# Substitutions in a minibinder against EthD

The target is the conidial pigment biosynthesis dehydratase EthD from Metarhizium robertsii.

Target sequence: MAISDSVSPEPQQLLCLTITAFRKPGMSEAAYREYMTKTHAPLVSGLMEEYGIVRYNMTHNNSKSRPLLFQLYDPEFSKLSDYDCIVQFVFRRMEDFLRMKSDPRFLEKVAPDHQKFADTSRSTMTIGYFEEFLENGKVVPK

Starting binder sequence: GRQARIAEIKRQIKGLRAILAAIYVKVKDLLARIEEKYANYDEGSKDDVDQLGSLLAQHSKYTNDYGNYSFEVLELEAELKALQ

Modelled complex:
């Protein structure tokens, strides 16, 4: 007996690859953010859309944003990290991400571009399950 | 001279692109095998876990190698453009 198809597409459990990233030695914070935003991210965003990547975002930690933590003084926030950027990719299946990485456009244009801005020897990665509870100021219906 | 350097760069690019073509064949083959393994994957099977892990490690190695060699090509192409 087939499972009923009257239900809207099931909310698929999403994966999130998170990268803690460090800028290339000798690169200024401003140059790094400019390159990431205006050059690197545009190189890959179209491929991500084509391969069904759900979200691609960056959070830049720099000399202007770090002092804002003093306004949140709280013992639970006592440990500080020193990475320059958090990059996150949200996607449905590992196969989608691996297919994108295997595309000649990724291999020839995106993969080598990391040498322009990244100190990959310091980067760390996690992969986990993505859940969203508030989006654009609204509680997400679950 | 300049003309000799131009000829050398062109030879180097040709050799690197041959290496890249060979790596790409491996990447395509590994991707197909990974997708087949995912379709029949039993995470409770040690054999399935080990086989998938091996395929993923190889895929990672070859995609990384491709990126590194592609960077060399991009650097040589930039030098070639500056000489012409």
């Amino acid at each position: 007996m087939a499972i009923s198809d009257s239900v809207s597409p099931e909310p698929q459990q999403l994966l999130c690859l998170t990268i803690t990233a460090f800028r290339k030695p000798g690169m200024s914070e401003a140059a790094y953010r400019e390159y990431m935003t205006k050059t690197h991210a545009p190189l890959v965003s179209g491929l991500m859309e084509e391969y069904g990547i759900v979200r691609y975002n960056m959070t830049h930690n720099n000399s202007k944003s770090r002092p804002l933590l003093f306004q949140l003084y709280d013992p639970e926030f006592s440990k500080l990290s020193d990475y320059d950027c958090i990059v996150q990719f949200v996607f449905r299946r590992m196969e989608d991400f691996l297919r994108m990485k295997s595309d000649p456009r990724f291999l020839e244009k995106v993969a080598p571009d990391h040498q322009k801005f990244a100190d990959t020897s310091r980067s760390t990665m996690t992969i986990g399950y993505f859940e969203e509870f508030l989006e654009n100021g609204k509680v997400v219906p679950k | 001279g300049r003309q000799a350097r131009i000829a050398e760069i062109k030879r180097q690019i040709k050799g690197l692109r041959a290496i890249l073509a060979a790596i790409y064949v491996k990447v395509k083959d590994l991707l197909a095998r990974i997708e087949e393994k995912y379709a029949n994957y039993d995470e409770g099977s040690k054999d399935d876990v080990d086989q998938l892990g091996s395929l993923l490690a190889q895929h990672s190695k070859y995609t990384n190698d491709y990126g590194n060699y592609s960077f060399e090509v991009l650097e040589l192409e930039a030098e070639l453009k500056a000489l012409q």

All structures and effects on binding described here are computer predictions, not measurements.

## 1. E35Y/Y38M

E35Y/Y38M is predicted to impair binding severely relative to the starting design, which remains the incumbent. In binder helix 1, Glu35 forms a salt bridge with target Arg99, and Tyr38 rests against target Met94 and Glu95. The new Tyr35 hydrogen-bonds to Arg99 and the Glu95 backbone but cannot pair charges. Met38 touches only Glu95, and binder Leu31 loses contact with Arg99. The missing salt bridge and reduced packing may both contribute.

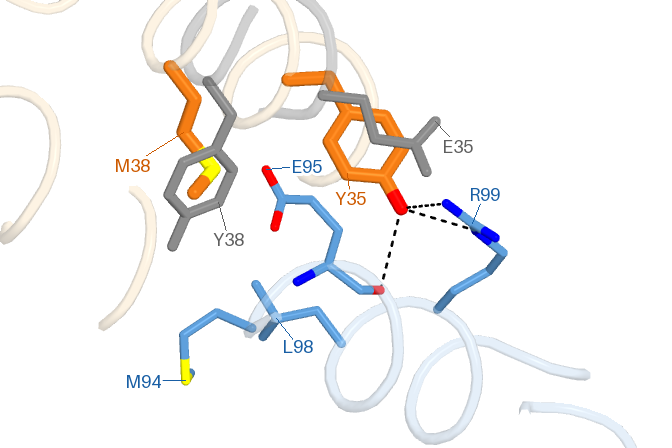
E35Y/Y38M near target Met94, Glu95, Leu98 and Arg99, with old side chains gray, new ones orange and target residues blue. Here and below, any dashes link polar atoms that lie close in one sampled model; some don't hold up in repeat predictions, and the text doesn't count them.

## 2. Y38S/Y66F

Y38S/Y66F is also predicted to impair binding and is set aside. The short Ser38 makes no lasting target contact, and packing is lost between binder Glu35 and target Arg99 and between binder Leu56 and target Leu98. In helix 2, Phe66 still lies against target Leu107 and Glu108 but lacks the hydroxyl that bonded to Glu108. This candidate alone cannot apportion the cost.

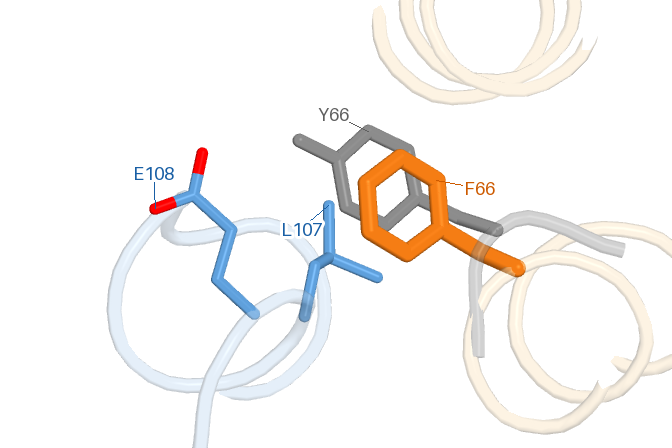
Y66F beside target Leu107 and Glu108.

## 3. Y66F/N68D

With Y66F/N68D, binding is predicted to improve slightly, and this candidate becomes the incumbent. Phe66 again keeps its packing without the hydrogen bond, while nearby Asp68 bonds to target Gln115 as asparagine did. A carboxylate may accept that bond more strongly, though neither substitution is tested alone. Because Y66F appears here too, Y38S is the likelier cause of the setback in candidate 2.

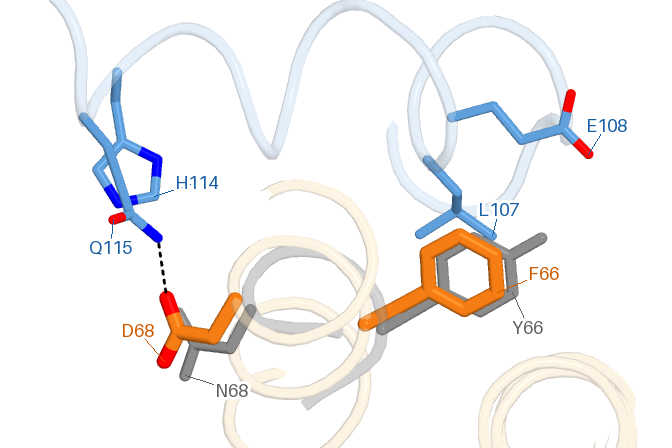
Y66F/N68D with target Leu107, Glu108, His114 and Gln115.

## 4. Y38F/H59F

Y38F/H59F leaves predicted binding about the same and is not kept. Phe38 retains tyrosine's contacts and adds target Leu98. In helix 2, Phe59 trades histidine's hydrogen bond to target Ser102 for packing against Leu98, Lys101 and Ser102, while binder Leu56 loses Leu98. The gains and losses may cancel.

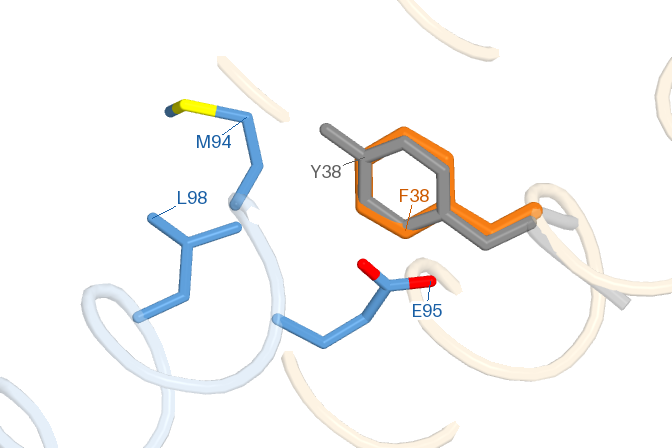
Y38F beside target Met94, Glu95 and Leu98.

## 5. R33Q/S60N

No appreciable change is predicted for R33Q/S60N, so the incumbent stands. Binder position 33, in helix 1, does not engage the target consistently with either side chain. In helix 2, Asn60 gains a hydrogen bond to target Lys101 that serine lacked. Binder Tyr38 and Tyr41 also pick up contacts near the target's N-terminus, without evident benefit.

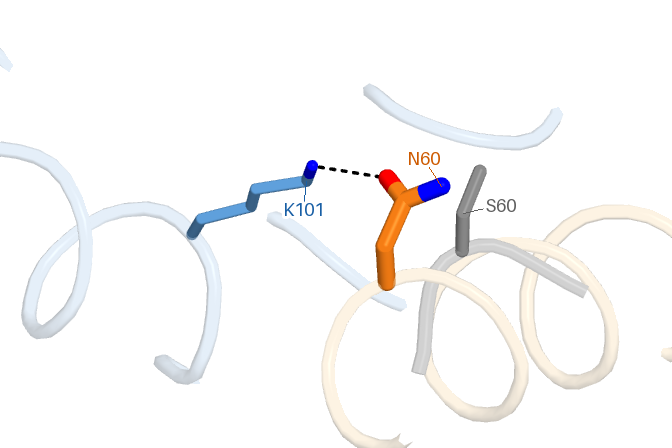
S60N beside target Lys101.

## 6. D68Q

D68Q is predicted to be roughly neutral, and Asp68 stays. Both side chains hydrogen-bond to target Gln115. This suggests that a polar partner suffices here and that negative charge is not essential, which weakens the carboxylate explanation for candidate 3.

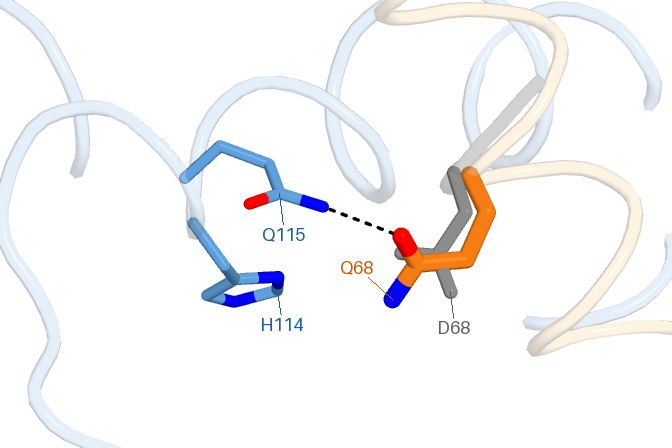
D68Q near target His114 and Gln115.

## 7. S54N/S60N

Predicted binding is essentially unchanged by S54N/S60N, which is not carried forward. Position 54, in binder helix 2, has no stable target partner before or after, and Asn60 again bonds to target Lys101. Elsewhere, packing grows around target Met94 and Leu98, while binder Tyr24 loses target Pro104. The Lys101 bond again brings no net gain, perhaps because it only replaces bonds to water.

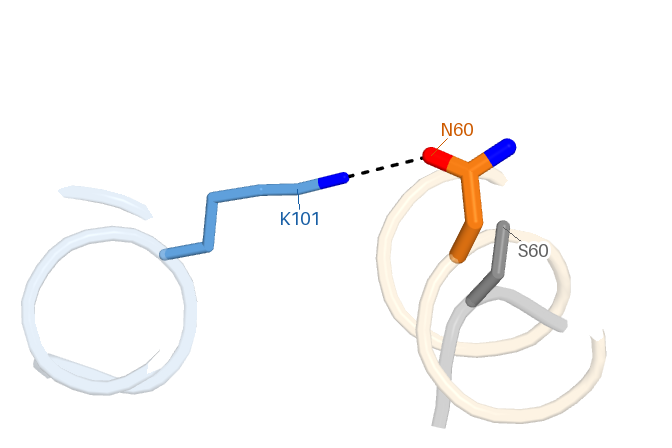
S60N with target Lys101.

## 8. S60A/E77Q

S60A/E77Q has little predicted effect, leaving the incumbent in place. Neither of these helix 2 positions holds a persistent contact with the target before or after substitution. Binder position 60 thus appears to tolerate serine, asparagine and alanine alike.

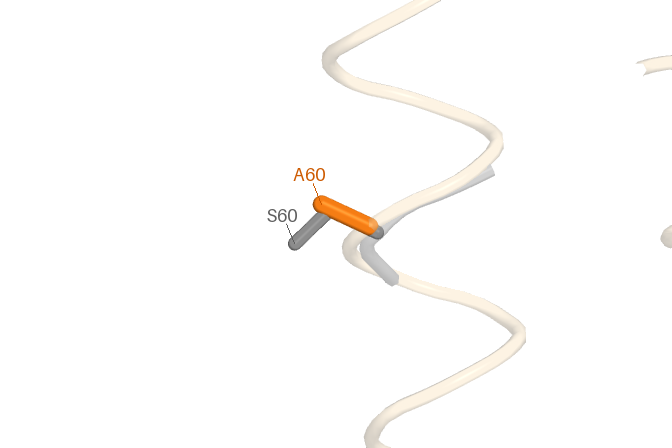
S60A, with no target residue close enough to be drawn.

## 9. L31Q/G67V

L31Q/G67V is predicted to impair binding greatly and is discarded. In the incumbent, Leu31 of helix 1 sits against target Leu98 and Arg99, while Gly67 of helix 2 just grazes target Ala111, Pro112 and Gln115. The candidate cannot be placed reliably on the target, so its new contacts are unknown. A polar amide may suit the surface of Leu98 poorly, and branched valine may crowd a close approach that glycine permits, but both ideas are conjecture.

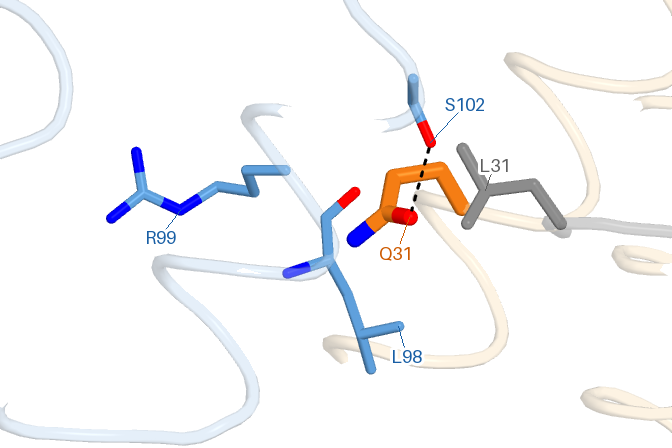
L31Q near target Leu98, Arg99 and Ser102.

## 10. Y24R/G67A

Y24R/G67A is likewise predicted to impair binding sharply, and the incumbent is retained. Tyr24, in helix 1, covers target Pro104 and Leu107. Arg24 keeps Pro104 and forms a salt bridge with target Glu108 but gives up Leu107. Ala67 presses against target Ala111 and Pro112, and further contacts appear with target Ser102 and the N-terminus.

The added contacts may fail to repay the loss of an aromatic ring on a hydrophobic patch. Alternatively, even a methyl group may be too much at binder position 67, since both candidates that replace this glycine fare badly.

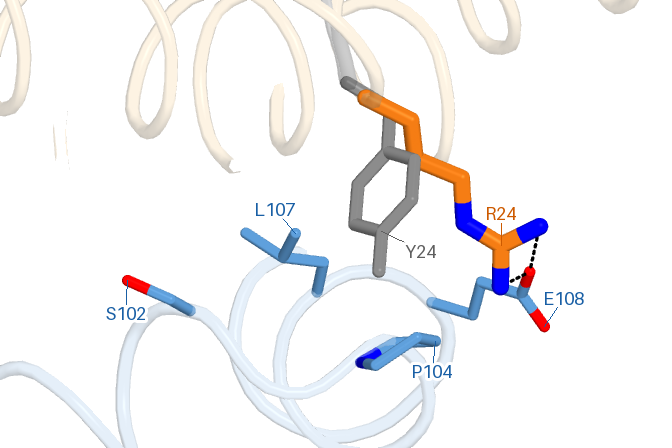
Y24R among target Ser102, Pro104, Leu107 and Glu108.

## 11. Y38F/S70A

Y38F/S70A is predicted to improve binding, and both substitutions enter the incumbent. Phe38 again reaches target Leu98 as well as Met94 and Glu95, a largely nonpolar setting for its ring. In helix 2, Ala70 stays against target Pro112 but loses serine's hydrogen bond to the target backbone at Glu108. More hydrophobic contact at either position could explain the gain. Y38F was also part of the neutral candidate 4, so either H59F masked its benefit there or S70A contributes here.

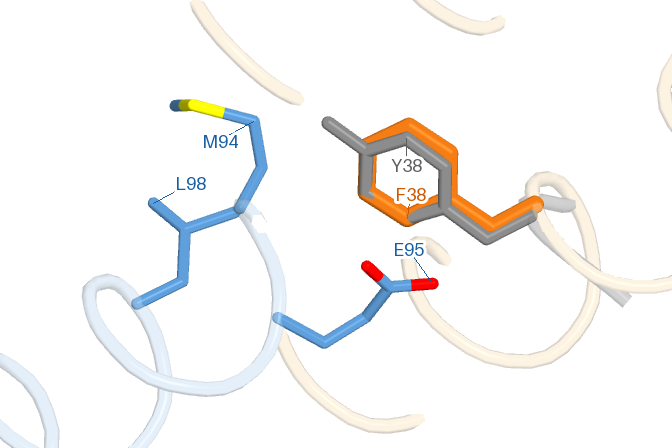
Y38F with target Met94, Glu95 and Leu98.

## 12. A70Q

Binding is predicted to improve further with A70Q, which is adopted. Whereas alanine touches only target Pro112, Gln70 also lies along target Glu108 and hydrogen-bonds to its backbone. As the sole substitution, it accounts for the gain. Serine bonded to the same backbone, so glutamine's advantage probably comes from a longer side chain that combines the bond with broader packing.

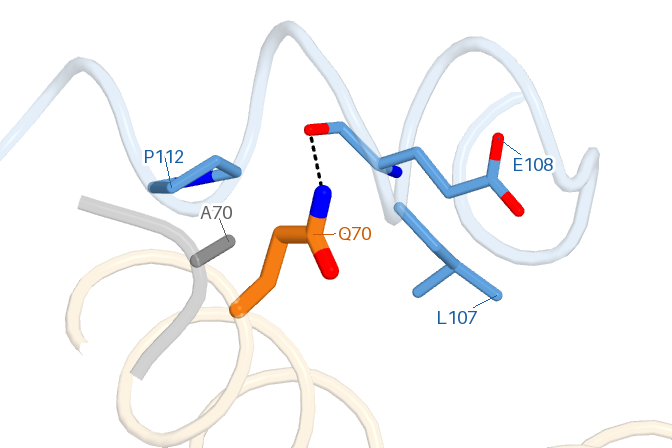
A70Q near target Leu107, Glu108 and Pro112.

## 13. F38R/F71S

F38R/F71S is predicted to impair binding and is dropped. Arg38 forms a salt bridge with target Glu95 and still touches Met94, but no longer reaches Leu98. In helix 2, Phe71 spans target Pro112, Gln115 and Lys116, whereas Ser71 offers only a hydrogen bond to Gln115. New polar interactions seem a poor exchange for aromatic packing, although the share of each substitution is unresolved. Added contacts with target Ser6 and Val7 do not rescue the candidate.

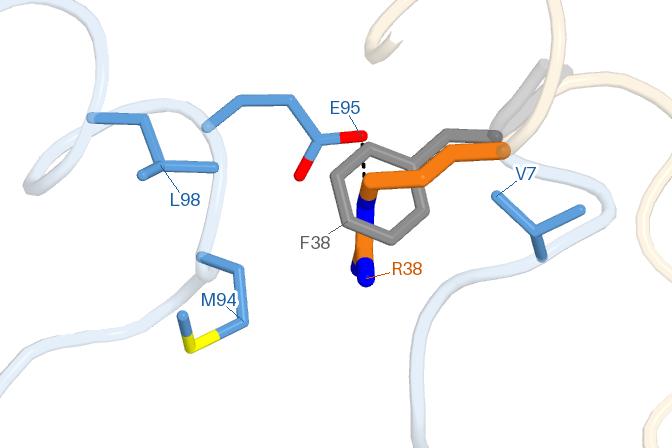
F38R with target Val7, Met94, Glu95 and Leu98.

## 14. L56M/T63Y

L56M/T63Y is predicted to improve binding slightly and becomes the incumbent. Both positions lie in helix 2. Thr63 touches only target Leu107, while the larger Tyr63 also reaches target Lys101, Phe106 and Ala111. Met56 merely brushes target Met94 and Leu98, where leucine rested against Leu98, and binder Phe38 loses its Leu98 contact. Broader packing by Tyr63 may narrowly outweigh these losses, but the substitutions are not separated.

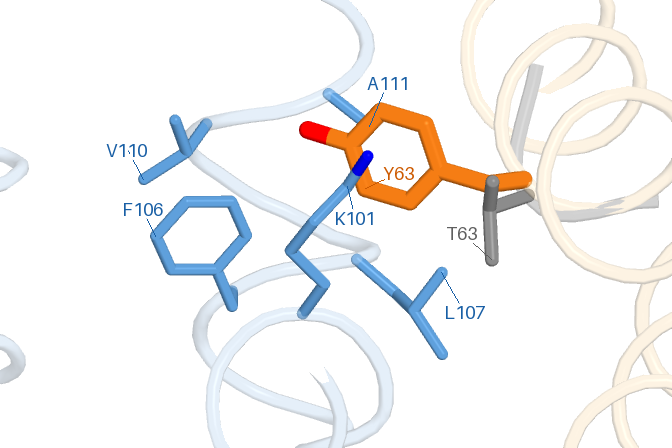
T63Y among target Lys101, Phe106, Leu107, Val110 and Ala111.

## The resulting design and what the target favors

Candidate 14 is the best design overall, carrying Y38F/L56M/T63Y/Y66F/N68D/S70Q relative to the start. Together these substitutions are predicted to improve binding greatly, and the interface is modelled with confidence.

Final binder sequence: GRQARIAEIKRQIKGLRAILAAIYVKVKDLLARIEEKFANYDEGSKDDVDQLGSLMAQHSKYYNDFGDYQFEVLELEAELKALQ

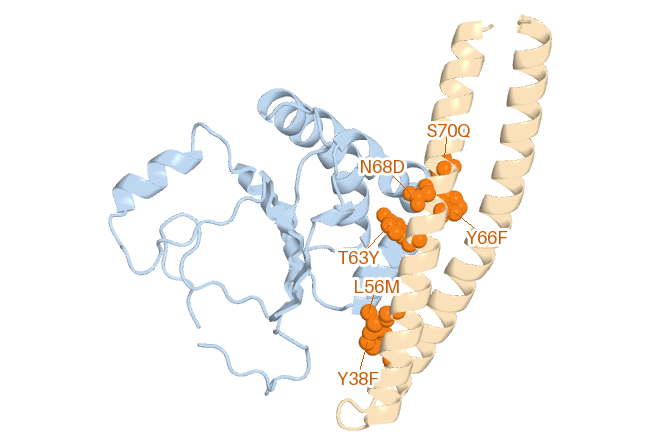
The final complex, with the target pale blue, the binder pale orange and side chains that differ from the start as orange spheres.

The predictions favor hydrophobic and aromatic packing along the target's helical surface from Met94 to Lys116, supported by selected polar contacts. In binder helix 1, this means an aromatic ring at 24 against target Pro104 and Leu107, aliphatic residues at 27 and 31 against Ser102 and Leu98 respectively, an acid at 35 paired with Arg99, and a ring at 38 over Met94 and Glu95.

In binder helix 2, the favored design has aromatics at 63 and 66 around target Leu107, phenylalanine at 71 against Gln115 and Lys116, and leucine at 74 on Pro112. Binder His59 bonds to target Ser102, and either aspartate or glutamine at 68 serves target Gln115. Glutamine at binder position 70 has the most direct support, as the only gain isolated by a single substitution.

The predictions disfavor candidates that put polar or charged residues at binder positions 24, 31, 38 or 71, remove the acid at 35, or enlarge Gly67, although each warning rests on paired substitutions. The changes tried at binder positions 33, 54, 60 and 77 appear to offer little, and a new hydrogen bond or salt bridge is no assurance of better predicted binding, especially when it costs existing packing.